# Side-chain preferences of a minibinder against an N-acetyltransferase domain-containing protein

A valine on the surface of a helix marks the site studied here on the target, an N-acetyltransferase domain-containing protein. Just before it runs a loop carrying phenylalanine, proline and arginine, and after it the helix is rich in charged side chains. The binder is a helical miniprotein of 71 residues. All structures are computed, and the effect of each substitution is inferred from these predictions rather than measured.

Target sequence: MNIREVVTEADLHDVFPVLQQLRTKLSREEASSLFQKMKEENYKLLSLQNEDDEVVCLAGVAICTNFYNEKHVFVYDLVTAEAHRSKGYGKVLLSYVEKWGEEKGCSSIVLTSAFPRVDAHRFYEREGYDKISYSFYKEL

Starting binder sequence: GRVDELLAFLYKLRQALLEHGDTNFAETVYELIRYIQRRVERGASDDDIMEEVGKSDIAFLQEEYQELMNQ

Co-folded model of the target and the binder:
């Protein structure tokens, strides 16, 4: 197992098929544009590869600071490739992210997950995450 | 239609989860039920709703239900 940061456009291209499994309406062009902007905002995309060098899991994260959560890791994206699910890869990569956050001085890790993502909700609950607030949305 | 069938299944799954004491996941399933109901009330099509929920999450829920029934 190997964890690498996705940095270049070529790196993004290679992992995009797995990213799209989570962001199903995202085009390659939109992904490229958003990735450049998100990197300017401290976004880091991590990929987990198996021994055959296949991308099996992605985690898109940032270290953020605000009054409510103080210094924390925010998880924007977490997806395990469909062909490799139920093998514990999500736990491996999420544990890495949690440890990285601790090493950076973060006191917590925070995420939101849409109501339809019930597999993810079950996973986060098993990994010890608490549901502590609502996320409210309004289109402008 | 497909959304009505999905809702009927989700209610059944929620009840089974409550009967087995899995109140946290039962709440998660209830939140999904409410999400779907709000989408229907606001005129979303069955196709849109089924895409939003997703085949893999539906399969996951079906597997959860089957495991409960085998206990």
């Amino acid at each position: 197992m190997n964890i690498r940061e996705v940095v270049t456009e070529a790196d993004l291209h290679d992992v995009f098929p797995v990213l799209q499994q989570l962001r199903t309406k995202l085009s390659r062009e939109e992904a490229s544009s958003l990735f450049q902007k998100m990197k300017e905002e401290n976004y880091k995309l991590l990929s987990l590869q198996n021994e055959d060098d296949e991308v099996v899991c992605l985690a898109g994260v940032a270290i953020c600071t605000n009054f409510y959560n103080e210094k924390h890791v925010f998880v924007y994206d977490l997806v395990t490739a469909e062909a490799h699910r139920s093998k514990g890869y999500g736990k491996v990569l999420l544990s890495y992210v949690e440890k990285w956050g601790e090493e950076k001085g973060c006191s917590s890790i925070v995420l939101t997950s849409a109501f339809p993502r019930v597999d993810a909700h079950r996973f986060y609950e098993r990994e010890g995450y608490d549901k502590i607030s609502y996320s409210f949305y309004k289109e402008l | 239609g497909r959304v009505d069938e999905l809702l009927a299944f989700l209610y059944k799954l929620r009840q089974a989860l409550l009967e087995h004491g899995d109140t946290n996941f039962a709440e998660t399933v209830y939140e999904l039920i409410r999400y779907i109901q709000r989408r229907v009330e606001r005129g979303a099509s069955d196709d849109d709703i089924m895409e939003e929920v997703g085949k893999s999450d539906i399969a996951f829920l079906q597997e959860e239900y089957q495991e409960l029934m085998n206990q």

The binder approaches the valine, Val118, mainly through helices 2 and 4. Below, residues numbered up to 71 belong to the binder and those with higher numbers to the target. Each mutant is compared with the parent sequence, the best design at that point, and replaces it only by ranking higher.

## Around target Arg122 and Asp119

The first substitution, F25W, enlarges a helix 2 phenylalanine that rests against target Arg122. The mutant ranks lower and cannot be placed on the target with confidence. The indole may be hard to accommodate in this setting, although no reliable contacts are available to show why.

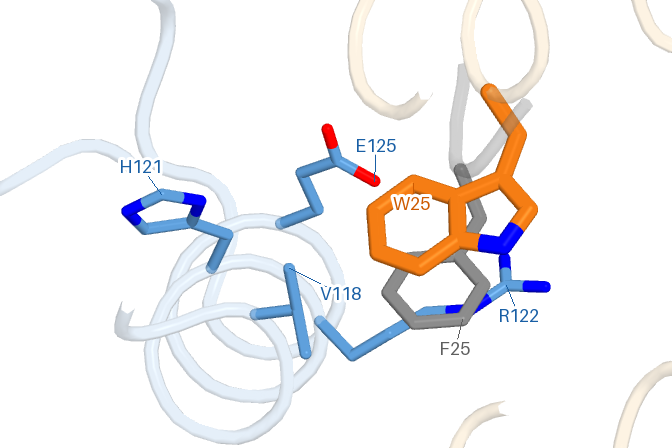
F25W beside target Val118, His121, Arg122 and Glu125, with the old side chain in gray, the new one in orange and target residues in blue. In every panel, a dashed line is a polar contact in that particular model; a bond that most other predictions lack is treated as absent in the text.

On helix 4, E64Y replaces a glutamate that forms salt bridges with target Arg122 and Arg126. This mutant is predicted to bind worse, and its position on the target is uncertain. Loss of the negative charge, the bulk of the ring, or both could be responsible.

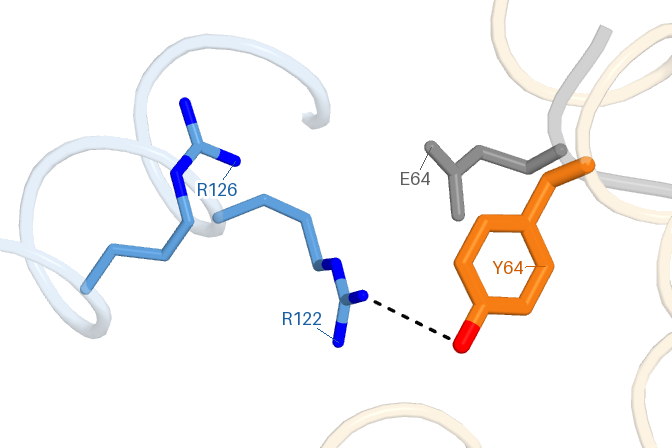
E64Y with target Arg122 and Arg126.

D57Q alters a helix 4 aspartate that lies against target Arg117 and Val118, pairs with the charge of Arg117, and hydrogen-bonds to the backbone of Val118 and Asp119. It also sits close to the like charge of Asp119. The modelled interface improves, and Gln57 enters the parent sequence. Glutamine keeps the backbone hydrogen bonds while adding packing and a further hydrogen bond with Asp119. A neutral amide probably relieves repulsion between the carboxylates. That gain appears to outweigh the loss of the salt bridge, of the backbone hydrogen bonds from binder Glu52 and Val53 to Arg117, and of the contact between binder Leu32 and Pro116.

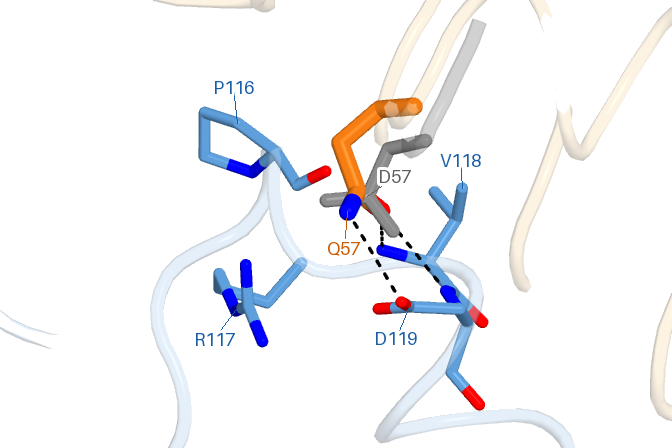
D57Q with target Pro116, Arg117, Val118 and Asp119.

## The surface from target Phe115 to His121

Y35W enlarges a helix 2 tyrosine lying on target Phe115 and Pro116, while E63R reverses a helix 4 charge that has no lasting contact with the target. The ranking is essentially unchanged, and neither substitution is kept. Trp35 covers the same residues as the tyrosine and Arg63 finds no steady partner, which may explain the lack of effect.

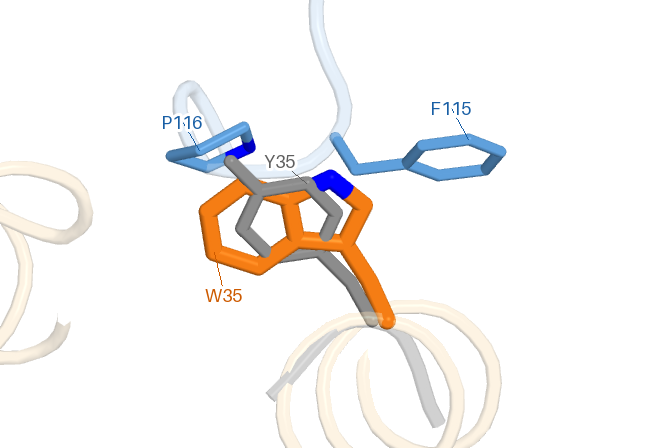
Y35W with target Phe115 and Pro116.

F25W is next made in the presence of Gln57, again replacing the ring that leans on target Arg122. The result is a poorer predicted binder. Trp25 reaches Val118 and His121 as well as Arg122, but binder Thr28 loses its contact with Val118. The larger ring may therefore gain its surface at a neighbour's expense.

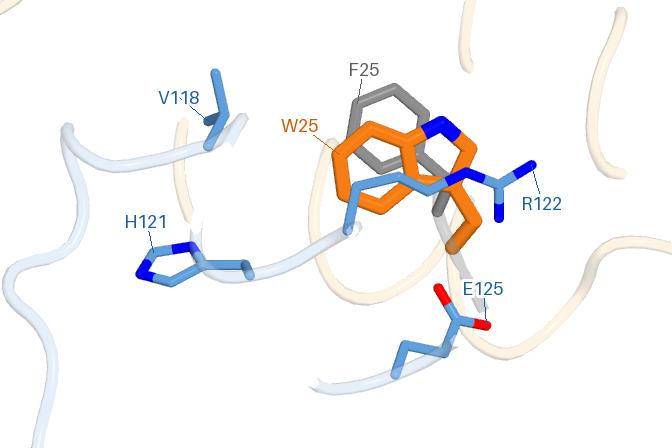
F25W with target Val118, His121, Arg122 and Glu125.

T28L changes that neighbour, which packs against target Val118 and His121 and hydrogen-bonds to Glu125. The modelled interface deteriorates sharply, leaving no dependable binding arrangement. Leucine is larger and has no hydroxyl, so it plausibly crowds the site while removing a polar contact.

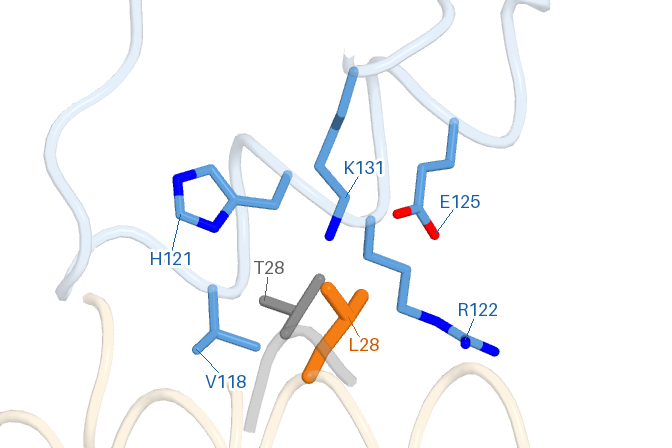
T28L among target Val118, His121, Glu125 and Lys131.

F60W enlarges the helix 4 ring that spans target Val118, Asp119 and Arg122. The mutant ranks far lower, and the prediction does not settle on a placement. The space between these residues may fit a phenyl ring but not an indole.

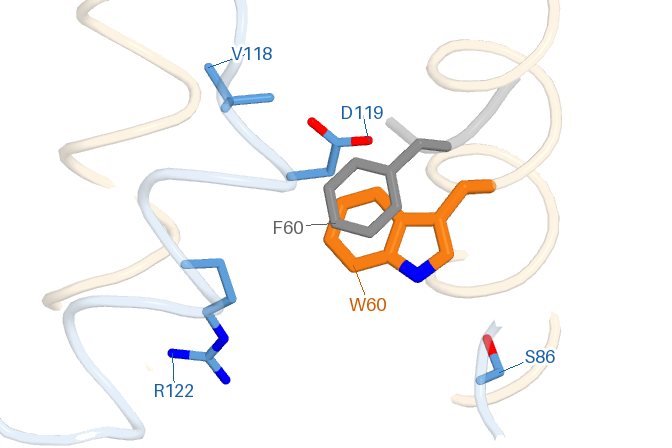
F60W with target Ser86, Val118, Asp119 and Arg122.

F25W, L32F and Y35W together add aromatic bulk along helix 2, where Phe25 touches target Arg122, Leu32 touches Val118, and Tyr35 touches Phe115 and Pro116. This mutant is predicted to bind better, and all three substitutions are carried forward. Trp25 now covers Val118, His121 and Arg122, Phe32 extends over Phe115, Pro116 and Val118, and Trp35 retains the tyrosine's partners. Elsewhere, binder Glu64 regains a salt bridge to Arg126, while Thr28 no longer packs against Val118, nor Glu31 against Phe115. Since neither tryptophan helps in the earlier mutants, the broader reach of Phe32 is an attractive explanation. L32F is not made alone, however, and the benefit may depend on the rings fitting together.

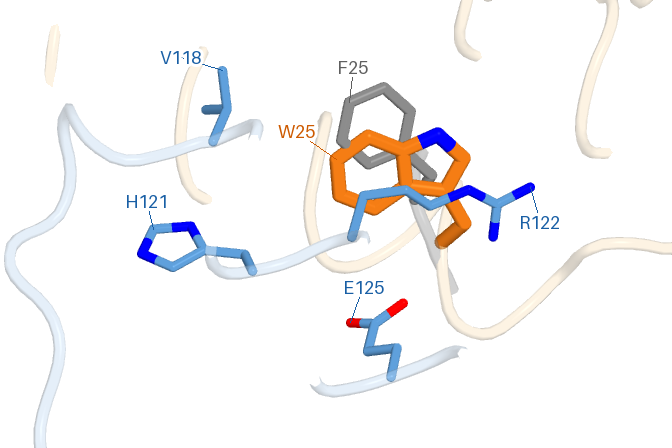
The F25W substitution of the triple mutant, with target Val118, His121, Arg122 and Glu125.

W25F, F32L and Q57D restore three starting residues. They replace the tryptophan on target Val118, His121 and Arg122, the phenylalanine on Phe115, Pro116 and Val118, and the glutamine bonded to Val118 and Asp119. The mutant is a much poorer predicted binder. Phe25 touches only Arg122, Leu32 falls short of Phe115, and Asp57 gives up the hydrogen bond to the Asp119 side chain. The salt bridge and backbone hydrogen bonds to Arg117 return, which suggests that they cannot make up for reduced packing and a less suitable partner for Asp119.

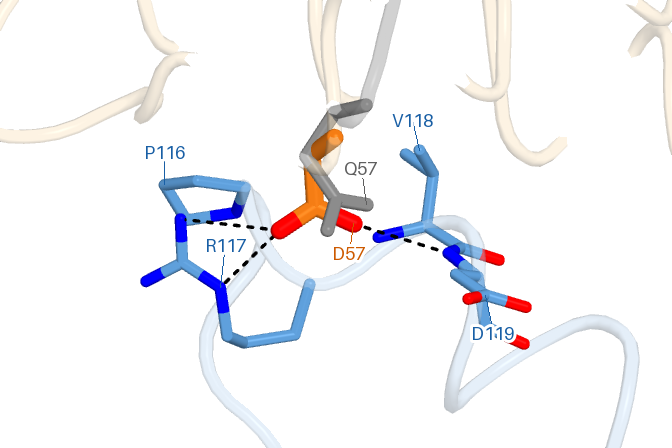
Q57D with target Pro116, Arg117, Val118 and Asp119.

## The rim and adjoining positions

N24R, W25Q and R38I all fall on helix 2. Asn24 and Arg38 only graze target Glu125 and Phe115, respectively, whereas Trp25 lies across Val118, His121 and Arg122. Predicted binding is far worse, with no trustworthy model of the complex. Loss of the aromatic surface at position 25 is a likely cause, but it cannot be separated from the other two changes.

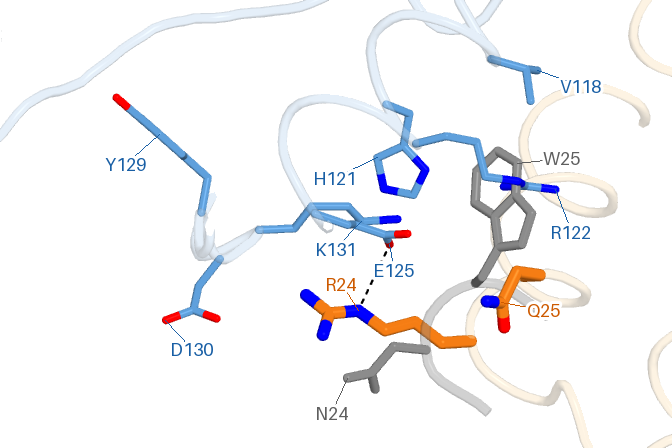
W25Q and N24R with nearby target residues, including Val118, His121, Arg122 and Glu125.

E52S shortens a helix 3 glutamate that makes marginal contact with target Pro116. The mutant ranks about level with the parent sequence and is not retained. Serine is just as peripheral, so this side chain probably contributes little.

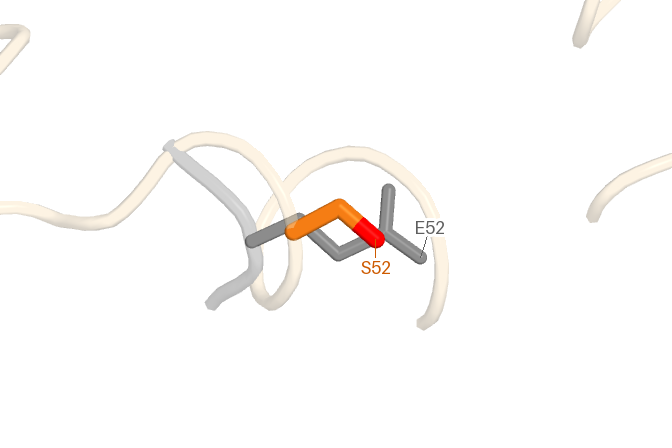
E52S, with no target residue near enough to be drawn.

The next mutant combines T28I, E52K and F60Y. In the parent sequence, Thr28 rests on target His121 and hydrogen-bonds to Lys131, Glu52 skims Pro116, and Phe60 covers Val118, Asp119 and Arg122. The modelled interface deteriorates greatly, and the new contacts cannot be assigned reliably. Isoleucine removes a bonding hydroxyl, while tyrosine adds a hydroxyl to a packed ring. Either could be harmful, in keeping with T28L and F60W, and the charge reversal may also contribute.

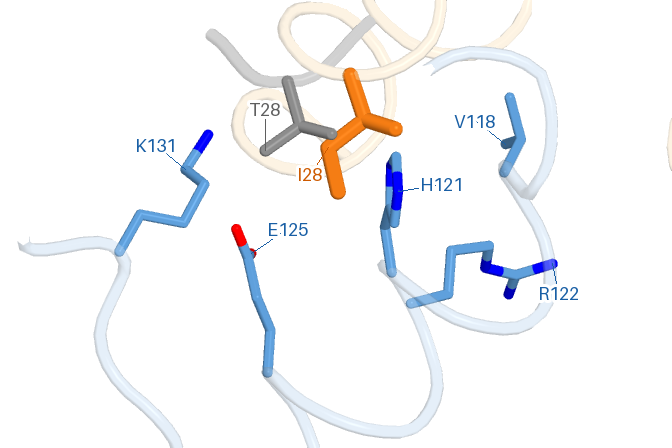
T28I among target Val118, His121, Glu125 and Lys131.

N24S acts on the asparagine at the fringe of target Glu125. Predicted binding stays much the same, so Asn24 remains. The serine does form a hydrogen bond to Glu125, but at the rim such a bond may do little more than replace one to water.

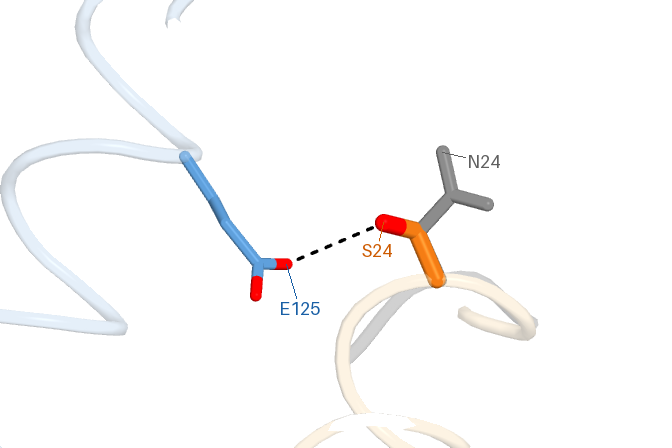
N24S with target Glu125.

N24Q, W25F and E64T change that same asparagine, the tryptophan over target Val118, His121 and Arg122, and the glutamate paired with Arg122 and Arg126. The ranking hardly moves, and the parent sequence stands. Gln24 packs against Glu125, Phe25 keeps only Arg122, and Thr64 has no persistent partner. Either the new packing offsets the losses, or the indole and the salt bridges matter little in this background. The latter would suggest that E64Y suffers more from its bulk than from its lack of charge.

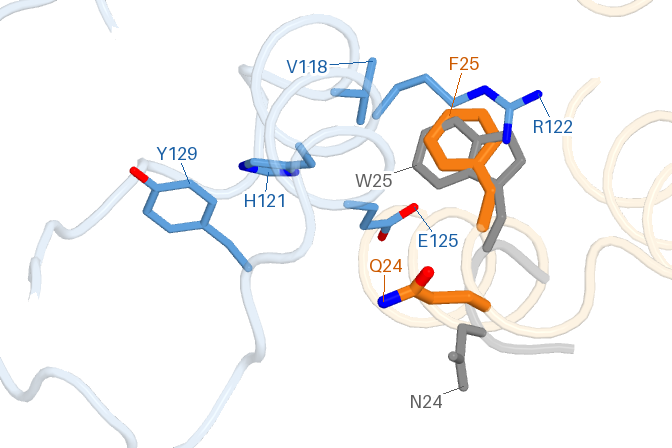
W25F and N24Q with target Val118, His121, Arg122, Glu125 and Tyr129.

## Behind the contact surface

L10I exchanges a helix 1 leucine, which has no stable contact with the target, for its isomer. The mutant ranks higher and becomes the parent sequence. Ile10 makes no stable contact either, so the contacts do not explain the gain. A change in the binder's internal packing is one possibility.

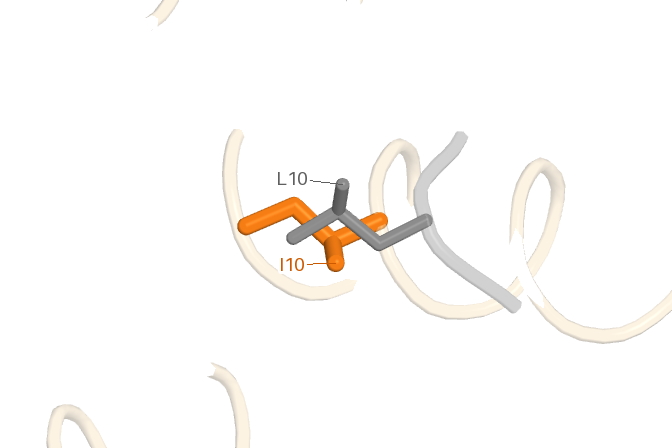
L10I, with no target residue near enough to be drawn.

L17F on helix 1 and K55A on helix 4 also replace residues without a regular partner on the target. The modelled interface improves, and both are kept. Phe17 just brushes target Arg122, and Ala55 remains unengaged. The ring might support neighbouring interface residues and alanine might stabilize its helix, but neither effect is isolated.

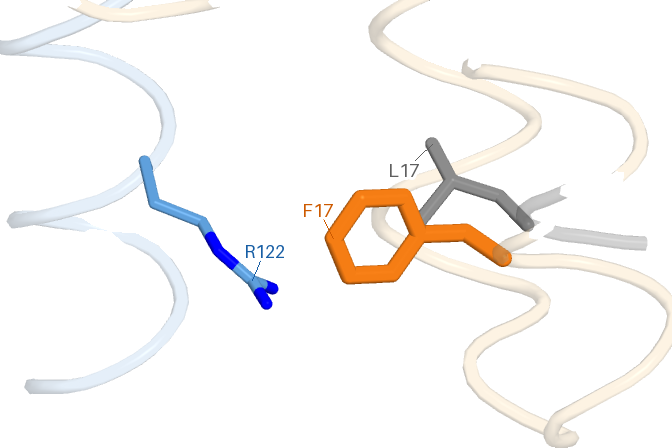
L17F with target Arg122.

## Helix 4 against target Val118 and Asp119

Q57N removes a methylene from the glutamine that lies along target Arg117, Val118 and Asp119, bonding to the backbone of the latter two and to the Asp119 side chain. The mutant is predicted to bind worse. Asn57 still touches Val118 but hydrogen-bonds to the backbone of Pro116 instead. Neutrality alone thus seems insufficient, and glutamine's length probably matters in bringing the amide to Asp119.

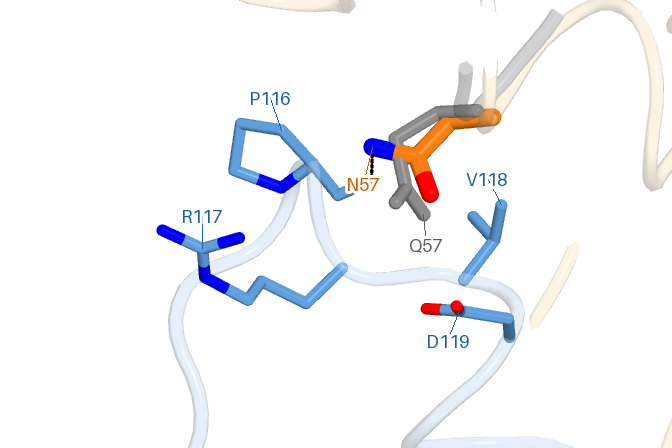
Q57N with target Pro116, Arg117, Val118 and Asp119.

F60L puts a smaller, aliphatic side chain in place of the ring over target Val118, Asp119 and Arg122. This mutant ranks far lower and has no well-defined position on the target. Taken with the tryptophan and tyrosine mutants, the result suggests that the site favors the particular size and flat, nonpolar shape of phenylalanine.

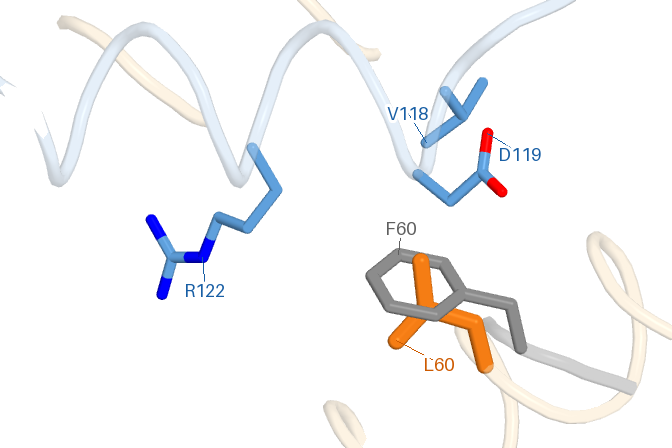
F60L with target Val118, Asp119 and Arg122.

## The interface as a whole

The best design carries L10I, L17F, F25W, L32F, Y35W, K55A and D57Q, and it is a far better predicted binder than the starting design.

Final binder sequence: GRVDELLAFIYKLRQAFLEHGDTNWAETVYEFIRWIQRRVERGASDDDIMEEVGASQIAFLQEEYQELMNQ

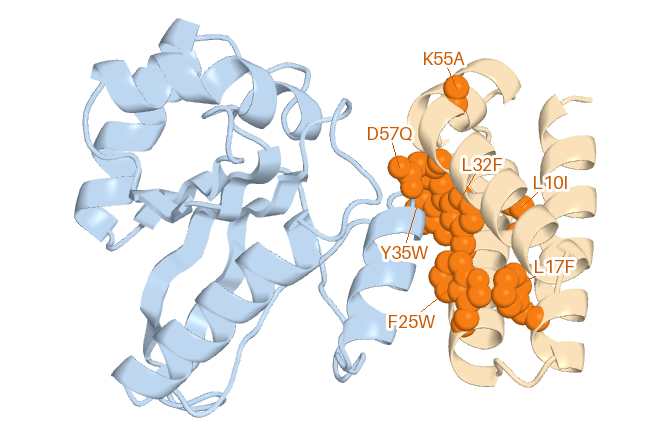
The final complex, with the target in pale blue, the binder in pale orange and side chains that differ from the start as orange spheres.

The predictions favor a binder that surrounds target Val118 with hydrophobic side chains and meets its polar neighbours with well-placed hydrogen bonds. On helix 4, this means phenylalanine at position 60, beside Leu61, and glutamine at 57 to reach Asp119 and the adjacent backbone. On helix 2, it means a small, hydroxyl-bearing threonine at 28 near His121, Glu125 and Lys131, with aromatic residues at 25, 32 and 35 acting as a set across the surface from Phe115 to Arg122.

Acidic binder residues border this patch in the final model: Asp22 pairs with Arg122, Glu31 with Lys131, and Glu64 with Arg122 and Arg126. The first two are untested, and Glu64 is replaceable in one combination. The single changes at rim positions 24 and 52 offer little, whereas positions behind the contact surface can improve predicted binding.

The predictions disfavor aspartate or asparagine at 57, larger aliphatic residues at 28, either enlarging or removing the ring at 60, tyrosine at 64, and tryptophan at 25 without its accompanying helix 2 substitutions.